The target is arsenate reductase from Paraburkholderia, or possibly one domain of it. Its site combines helical surface with neighbouring loops rich in arginine, and the binder is an antibody Fv, numbered sequentially along each chain.

Target: MITIYHNPRCSKSRAACELITTTYNSTNEATEIVEYLKHPLTVEQLKQLNAQLGCTVHEMIRDTEAEYKELQLSDLALTDTQLYEALANHPILLQRPIVVRNGRAVIGRPPENVAALFA

Starting design: VH: EVQLVESGGGLVQPGGSLRLSCAASEITFSDYLLRWVRQAPGKGLEWVSDIWASGMTDYADSVKGRFSISRDNSKNTMYLQMSDLRAEDTAVYYCARIQLLSEYYSDVWGQGTTVTVSS VL: DIQMTQSPASLSASVGDRVTISCQASQDVEDVLNWYQHKPGRAPKLLIFDASNLYTGVPSRFSGSGSGTHFTLTISSLQPEDIATYYCLQDHLPPLTFGGGTKVEIK

Co-folded model of the target and the binder:
């Protein structure tokens, strides 16, 4: 099972999803799309996703969003809990796409990062 | 150097049909988003339609139901089938090949083909 | 549908002037806003992608900024070859929409 956290309405997310499916899913493994803007992840779900990613919480956050500046998320004094709360309350902040396979996850930026899930 | 060439433009009566083609040389359409954009005389640019690598399509409201975009990757060609043509469809039609992922951003345009809808 | 309002509709400036063009979206387009240069009889030319990234081969006098709903294109020192109409495009959500254009002339 491959799980893709993505925004199917937006062109950028569609482009990334197409690259993943055409380049890496050669065995046609079952794929689930999670529309996290319609069904926001909870803090606990975000913590689990972070554990699967193995990255900093900052790396999960889109720093190009207006909310990033408005909430002052670049402040190094912010705790991981505060960052998870920001992501849970403002799901647009979540970096995408995030691909999960066999308990491991990557951020598909650049898209070739996904190759590690299929090695 | 010209990499995309549109063809099939011409004079057509209202209610008529026309098929535009966009052919690539020295570059591939496979795995790319393909796009039609038009410009009516004295007006700005208007997005018309996209076709994704998956075959999914999007249309501007002004052409939905009348225009049909398609692609033949084996011939490195994209098509725009236009039906029930109206005077407001008079324009120069440009084709483009797009990669919109920020890490690989690319856009390549043709020089346009002219469609004139007049009695 | 996302409406893109571009201003001014036209401007005249001298060679060497700093020129700023703005684009306002009716709803959040994140940073997925591109700037195009279009000259009559020529294909549209991408200048800036994703609000602020300079496209390959575009002169460094062009720059873009903004996010969300308000964006600007700046030409730091206008050159004669910059006579054109400039368009913003939101490429975030279909249907895709261009701004109305800004015609730039040399006075």
């Amino acid at each position: 099972m491959i799980t893709i956290y993505h925004n199917p309405r937006c062109s950028k997310s569609r482009a990334a999803c197409e690259l993943i499916t055409t380049t890496y899913n050669s065995t046609n493994e079952a794929t689930e799309i999670v529309e996290y803007l319609k069904h926001p992840l909870t803090v606990e779900q975000l913590k689990q996703l972070n554990a699967q990613l193995g990255c900093t919480v900052h790396e999960m956050i889109r720093d190009t969003e207006a909310e990033y500046k408005e909430l002052q998320l670049s402040d190094l004094a912010l705790t991981d809990t505060q960052l998870y709360e920001a992501l849970a309350n403002h799901p647009i902040l979540l970096q995408r796409p995030i691909v999960v396979r066999n308990g491991r996850a990557v951020i598909g930026r650049p898209p070739e990062n996904v190759a590690a899930l299929f090695a | 150097e010209v990499q995309l060439v549109e063809s099939g433009g011409g004079l057509v009566q209202p209610g008529g049909s026309l098929r535009l083609s966009c052919a690539a040389s020295e570059i591939t359409f496979s795995d790319y988003l393909l796009r039609w954009v038009r410009q009516a005389p004295g007006k700005g640019l208007e997005w018309v339609s996209d076709i994704w690598a998956s075959g999914m399509t999007d249309y501007a409201d002004s052409v939905k139901g009348r225009f049909s975009i398609s692609r033949d990757n084996s011939k490195n060609t994209m098509y725009l089938q236009m039906s029930d043509l109206r005077a407001e469809d008079t324009a120069v039609y440009y084709c483009a090949r797009i990669q919109l992922l920020s890490e690989y951003y690319s856009d390549v345009w043709g020089q346009g083909t002219t469609v004139t809808v007049s009695s | 549908d996302i409406q893109m309002t571009q201003s001014p509709a036209s401007l005249s400036a001298s060679v060497g002037d700093r020129v700023t063009i703005s684009c306002q979206a009716s709803q959040d387009v994140e940073d997925v806003l591109n700037w195009y240069q279009h000259k009559p009889g020529r294909a549209p030319k991408l200048l800036i992608f994703d609000a602020s990234n300079l496209y390959t081969g575009v002169p460094s006098r062009f720059s873009g900024s903004g996010s969300g709903t308000h964006f600007t294109l700046t030409i730091s020192s206008l050159q004669p070859e910059d006579i054109a109409t400039y368009y913003c495009l939101q490429d975030h959500l279909p249907p895709l929409t261009f701004g109305g254009g800004t015609k730039v002339e040399i006075k």

At the outset, the heavy chain lies along the target helix bearing R14, A15 and E18, while the light chain meets target R9 through K12, R62 and R96. Every structure here is computed, and every effect comes from comparing predictions, with nothing measured. Each step mutates the reference, the best design so far.

Is a variant with light E30D and P94I likely to gain or lose affinity? It is predicted to gain. In CDR-L1, the shorter D30 keeps the salt bridge to target R62, trades R96 for R109 and escapes the like charge of E65. In CDR-L3, I94 packs and hydrogen-bonds against target R9, which proline only grazed, probably helped by a backbone NH that proline lacks. Either may contribute, and both enter the reference.

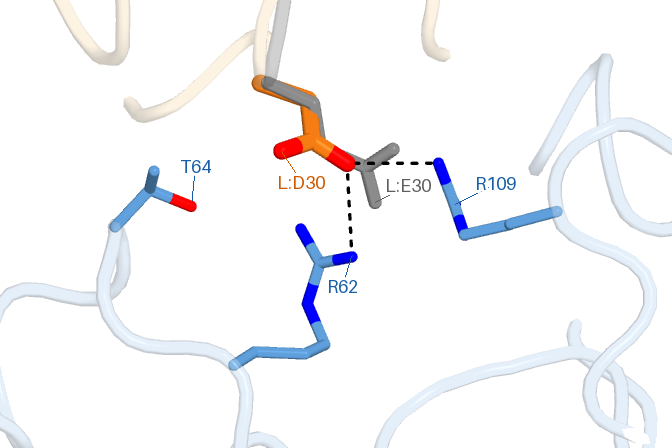
Light E30D by target R62, T64 and R109, with the old binder overlaid on the new pose; old side chains are gray, new ones orange and target residues blue. In every panel, a dashed line is a polar contact in that particular model; the description keeps to bonds found in a majority of the models.

Are light V32D and I94P beneficial, detrimental or neutral? Detrimental, by prediction. D32 replaces packing on target K12 with salt bridges to K12 and R109, but P94 gives up the backbone-to-backbone bond with R9, and the pose shifts. New charge pairs do not guarantee improvement, and the reference stands.

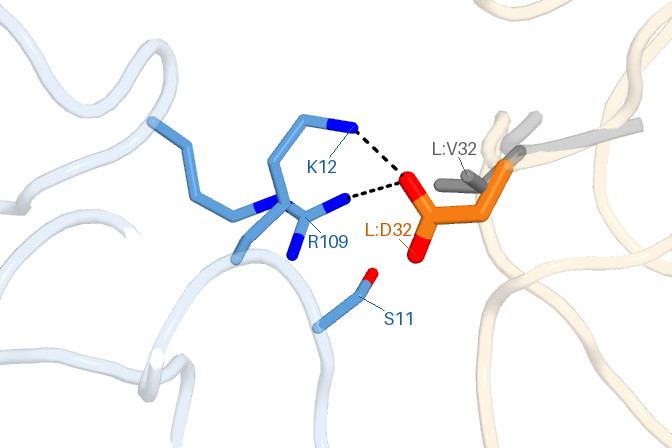
Light V32D with target S11, K12 and R109.

Good or bad for binding: heavy S54D with light D28Y? Bad, as modelled. In CDR-H2, S54 hydrogen-bonds to target E18, whereas aspartate loses those bonds and sets acid beside acid. Y28 still packs on target T64 but forfeits a hydrogen bond there and a salt bridge to R62. Both are discarded.

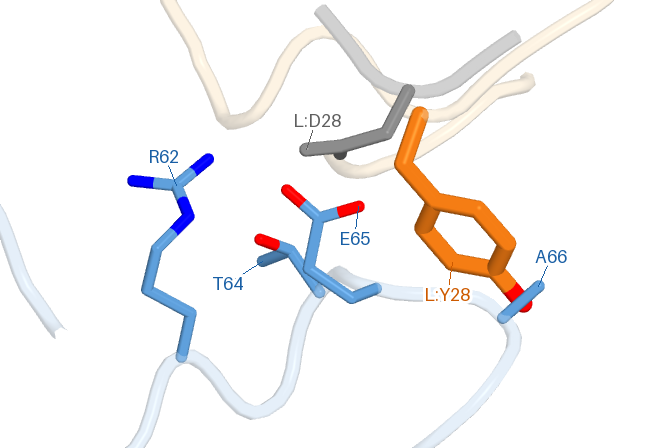
Light D28Y with target R62, T64, E65 and A66.

If the binder carried heavy E103I and light D50I, would it bind more strongly? No, predicted binding stays about the same. Heavy 103 only brushes target E112 either way. I50 loses the salt bridge to target K12, but light D31 takes it up, which may compensate. We keep the reference.

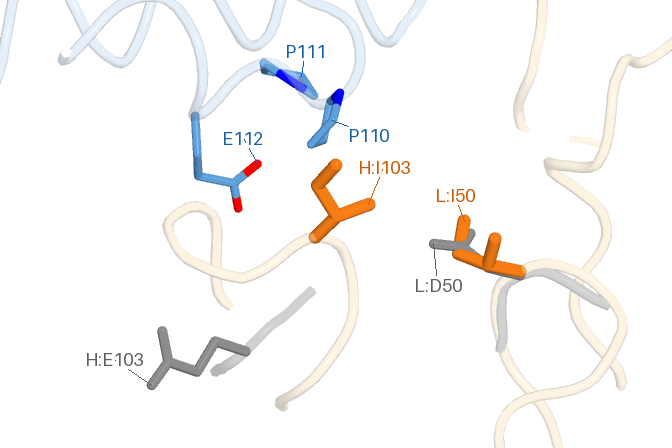
Heavy E103I and light D50I, with the old binder overlaid on the new pose and target P110, P111 and E112 drawn.

Where does heavy M56S land relative to the reference? Above it, in the prediction. Methionine packs against target R14, while serine hydrogen-bonds to it. A small polar group seems to suit this arginine better, and since the mutation comes alone, it earns the credit. S56 is carried forward.

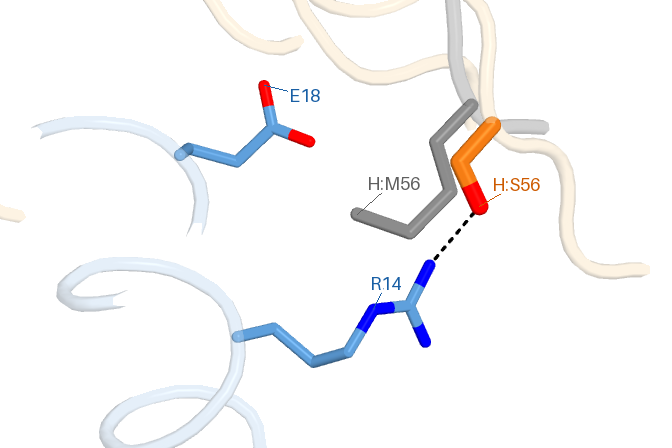
Heavy M56S with target R14 and E18.

What, is the expected effect of heavy E103K with light D91N? Positive. K103 in CDR-H3 gains a backbone hydrogen bond with target E112 and removes an acid from its neighbourhood. N91 keeps a backbone bond with target S11, though it loses another hydrogen bond to that residue. We cannot divide the credit, and both join the reference.

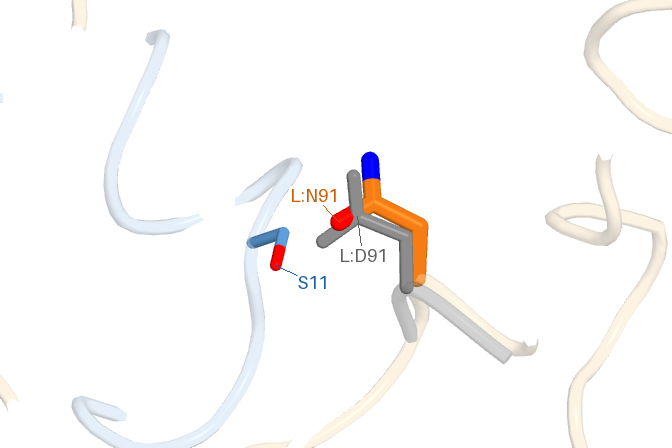
Light D91N with target S11.

Should heavy S54E with light L93K gain affinity or lose it? The prediction is a large loss. The bonds from heavy 54 to target E18 vanish, as does the leucine's packing on target R9 and C10. The binder adopts a different pose, with K93 paired to target E67 and E54 near the like-charged E35. Neither is kept.

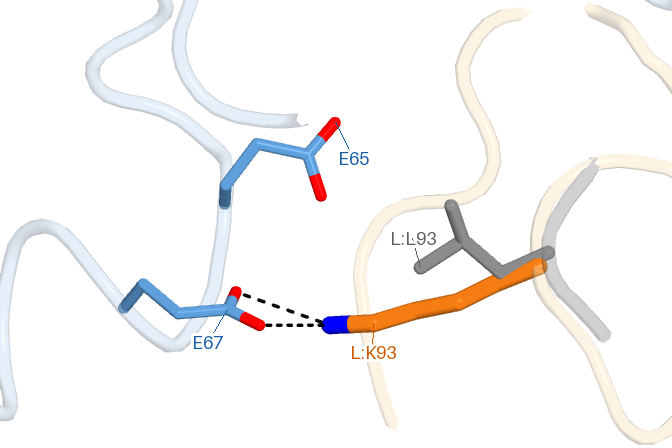
Light L93K by target E65 and E67, with the old binder overlaid on the new pose.

Which label fits heavy W52E with light H92W: beneficial, detrimental or neutral? Strongly detrimental, as computed. Heavy W52 covers target S11, R14, A15 and E18, and light H92 bonds to S11 and R96. The variant cannot be placed with confidence, so we can only suspect that glutamate removes needed surface or that tryptophan crowds position 92. The reference stays.

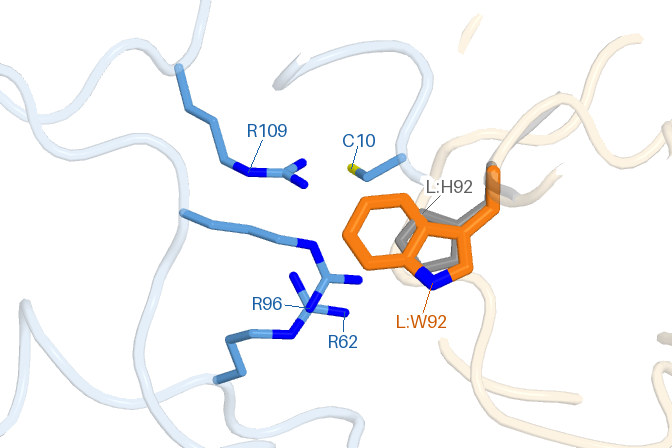
Light H92W, with the variant overlaid on the earlier pose, by target C10, R62, R96 and R109.

Are heavy L100G and light P95G good or bad for binding? Very bad, the prediction says, and no reliable pose emerges. L100 only skims target S11, K12 and A15, and P95 skims R9, so contacts explain little. Glycines may loosen the two CDR3 loops, and we leave them behind.

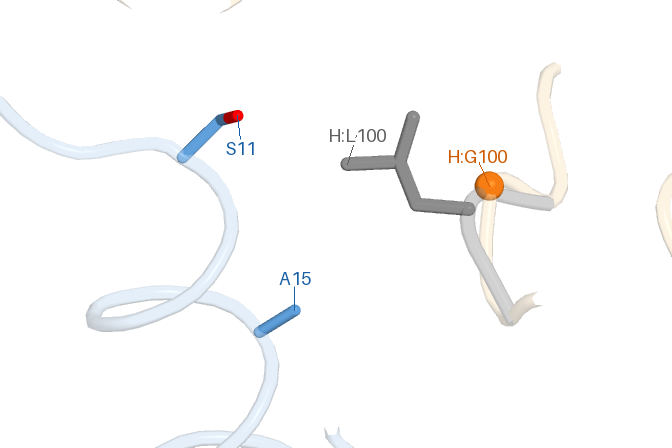
Heavy L100G with target S11 and A15.

Would heavy D107A strengthen binding? Yes, it is predicted to. Neither residue at this CDR-H3 position holds a lasting target contact, so contacts do not explain the gain, though an effect on loop shape is conceivable. A107 enters the reference.

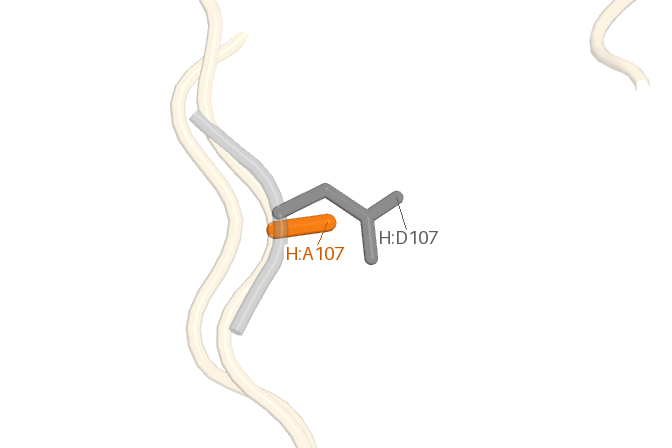
Heavy D107A, with no target residue near enough to draw.

Where do light V32W and L93A place the design against the reference? Far below it, by prediction, with no trustworthy pose. Valine packs on target K12, and leucine on R9 and C10. Tryptophan may be too bulky, alanine too small, or both, and neither is retained.

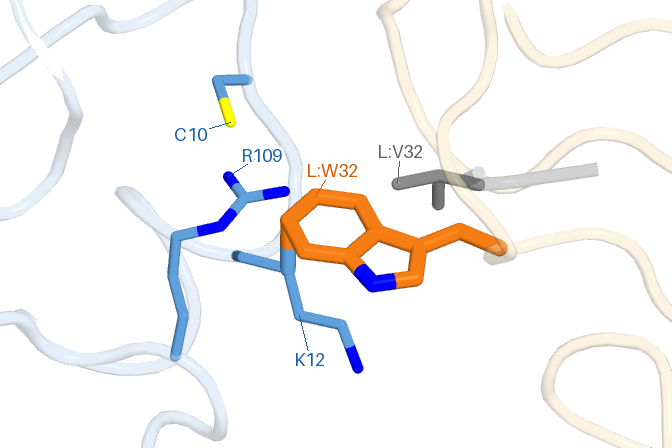
Light V32W with target C10, K12 and R109.

What does light D28N do to predicted binding? Little. Asparagine gives up the salt bridge to target R62 but replaces repulsion from E65 with a hydrogen bond, keeping its hold on T64. Meanwhile light H92 loses a bond to R62, and light D30 bonds to T64 but nears E65. The trades appear to cancel, so D28 stays.

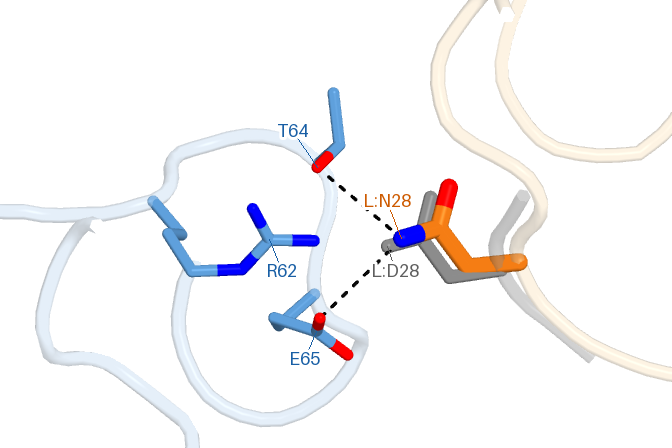
Light D28N with target R62, T64 and E65.

Is heavy S54I with light D28N likely to gain or lose affinity? Likely neither, as predicted affinity holds. N28 makes the same exchange as before. I54 keeps the backbone bond with target E18 and packs on E18 and T21, although heavy S56 loses its bond to R14. The hydroxyl at 54 therefore seems replaceable by hydrophobic packing. The reference is unchanged.

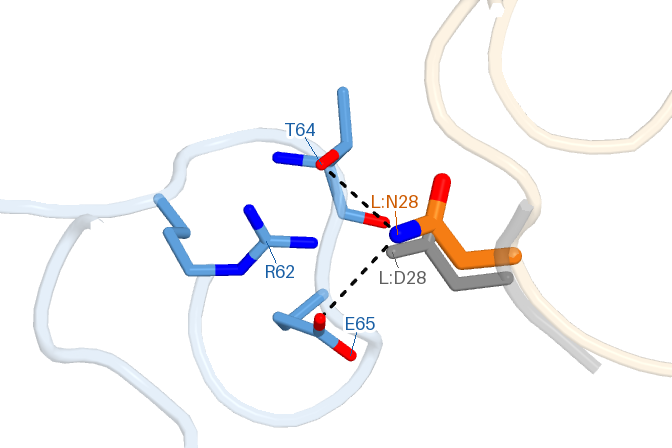
Light D28N, in the variant with heavy S54I, by target R62, T64 and E65.

Would you call heavy D58G with light N91D beneficial, detrimental or neutral? Highly detrimental, as modelled. Glycine abandons the salt bridge to target R14, while D91 regains a hydrogen bond to S11. The missing bridge is a plausible cause, but this step also reverses part of an earlier gain. Both are dropped.

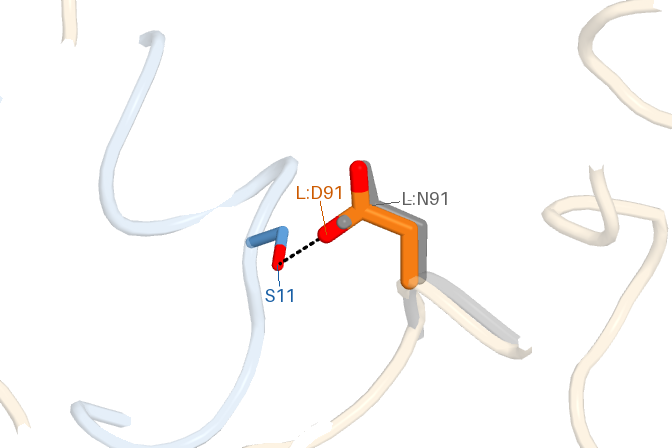
Light N91D with target S11.

Good or bad: heavy D31N with light I94P? Predicted to be very bad. Heavy 31, in CDR-H1, hardly reaches target T22 in either form. P94 loses both packing and the backbone-to-backbone bond with target R9. Proline again looks costly, though it is not changed alone, and the reference holds.

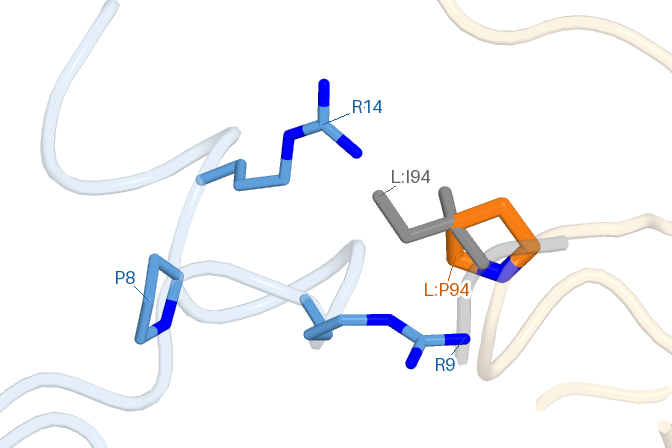
Light I94P with target P8, R9 and R14.

If the binder carried light V32Q and H92V, would its binding strengthen? No, it is expected to weaken greatly. Q32 still packs on target K12 and adds a hydrogen bond to R109. V92 keeps the backbone bond to target S11 but cannot replace histidine's bonds to R62 and R96, which may be the greater cost. Neither goes forward.

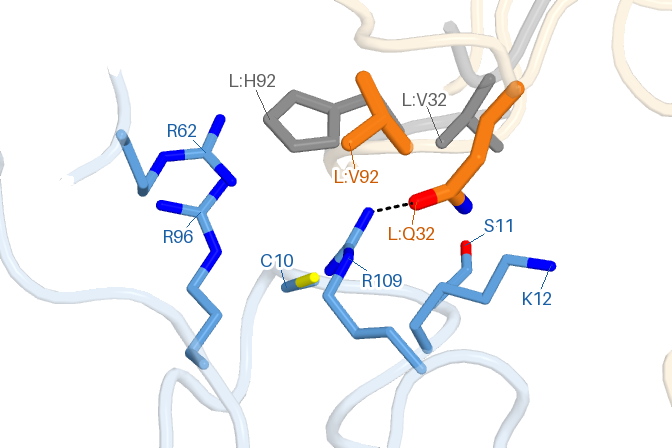
Light H92V and V32Q with target C10, S11, K12, R62, R96 and R109.

Where does heavy D31N with light N91E land relative to the reference? Far below it, as computed. Heavy N31 still just grazes target T22, and light E91 keeps the backbone bond to S11, so contacts do not explain the fall. An acid at 91 may be unwelcome, but heavy D31N also appears in another large loss. We retain the reference.

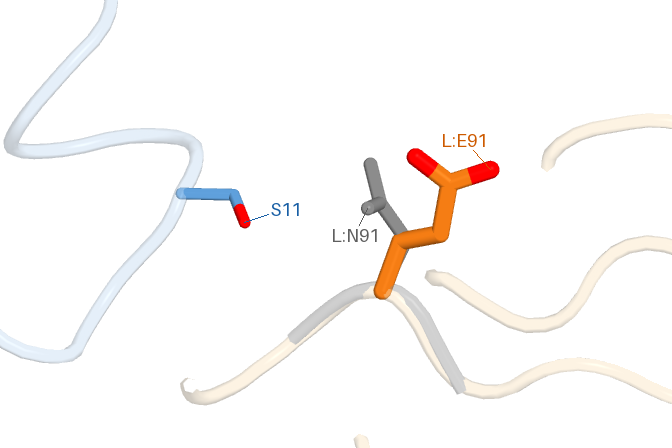
Light N91E with target S11.

The best design overall carries heavy M56S, E103K and D107A with light E30D, D91N and P94I. It is predicted to bind far better than the start, with a confidently modelled interface.

Final design: VH: EVQLVESGGGLVQPGGSLRLSCAASEITFSDYLLRWVRQAPGKGLEWVSDIWASGSTDYADSVKGRFSISRDNSKNTMYLQMSDLRAEDTAVYYCARIQLLSKYYSAVWGQGTTVTVSS VL: DIQMTQSPASLSASVGDRVTISCQASQDVDDVLNWYQHKPGRAPKLLIFDASNLYTGVPSRFSGSGSGTHFTLTISSLQPEDIATYYCLQNHLIPLTFGGGTKVEIK

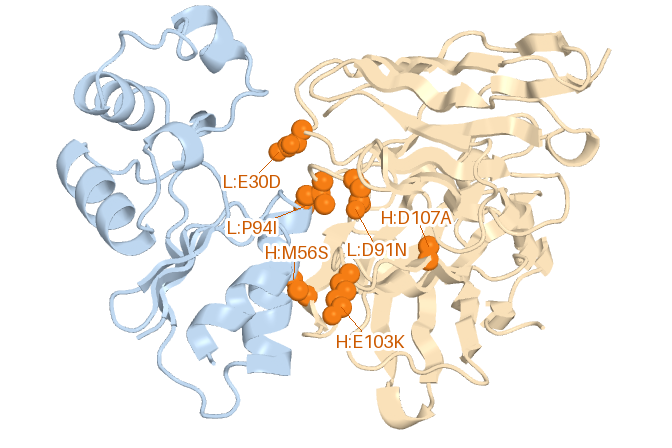
The final complex, with the target pale blue, the binder pale orange and side chains that differ from the start as orange spheres.

What, then, does this target want? Along its helix, the predictions favor aromatic cover from heavy W52, leucines at heavy 100 and 101 against target A15 and L19, and small polar heavy S56 with acidic D58 at target R14. Facing target E18, heavy 54 suits serine and tolerates isoleucine. Heavy K103 near target E112 and alanine at heavy 107 complete that side.

On the light chain, they favor a short acid at 30 for target R62 and R109, compact V32 against K12, neutral N91 at S11, and hydrogen-bonding H92 for R62 and R96. Hydrophobic L93 and I94 cover target R9, with the backbone at 94 free to bond. Light 28 accepts aspartate or asparagine.

The predictions argue against acids at heavy 54 or light 91, proline at light 94, glycines in the CDR3 loops, and replacing heavy W52 or D58, or light V32, H92 or L93. These warnings come from paired mutations, so each remains an inference about the individual position.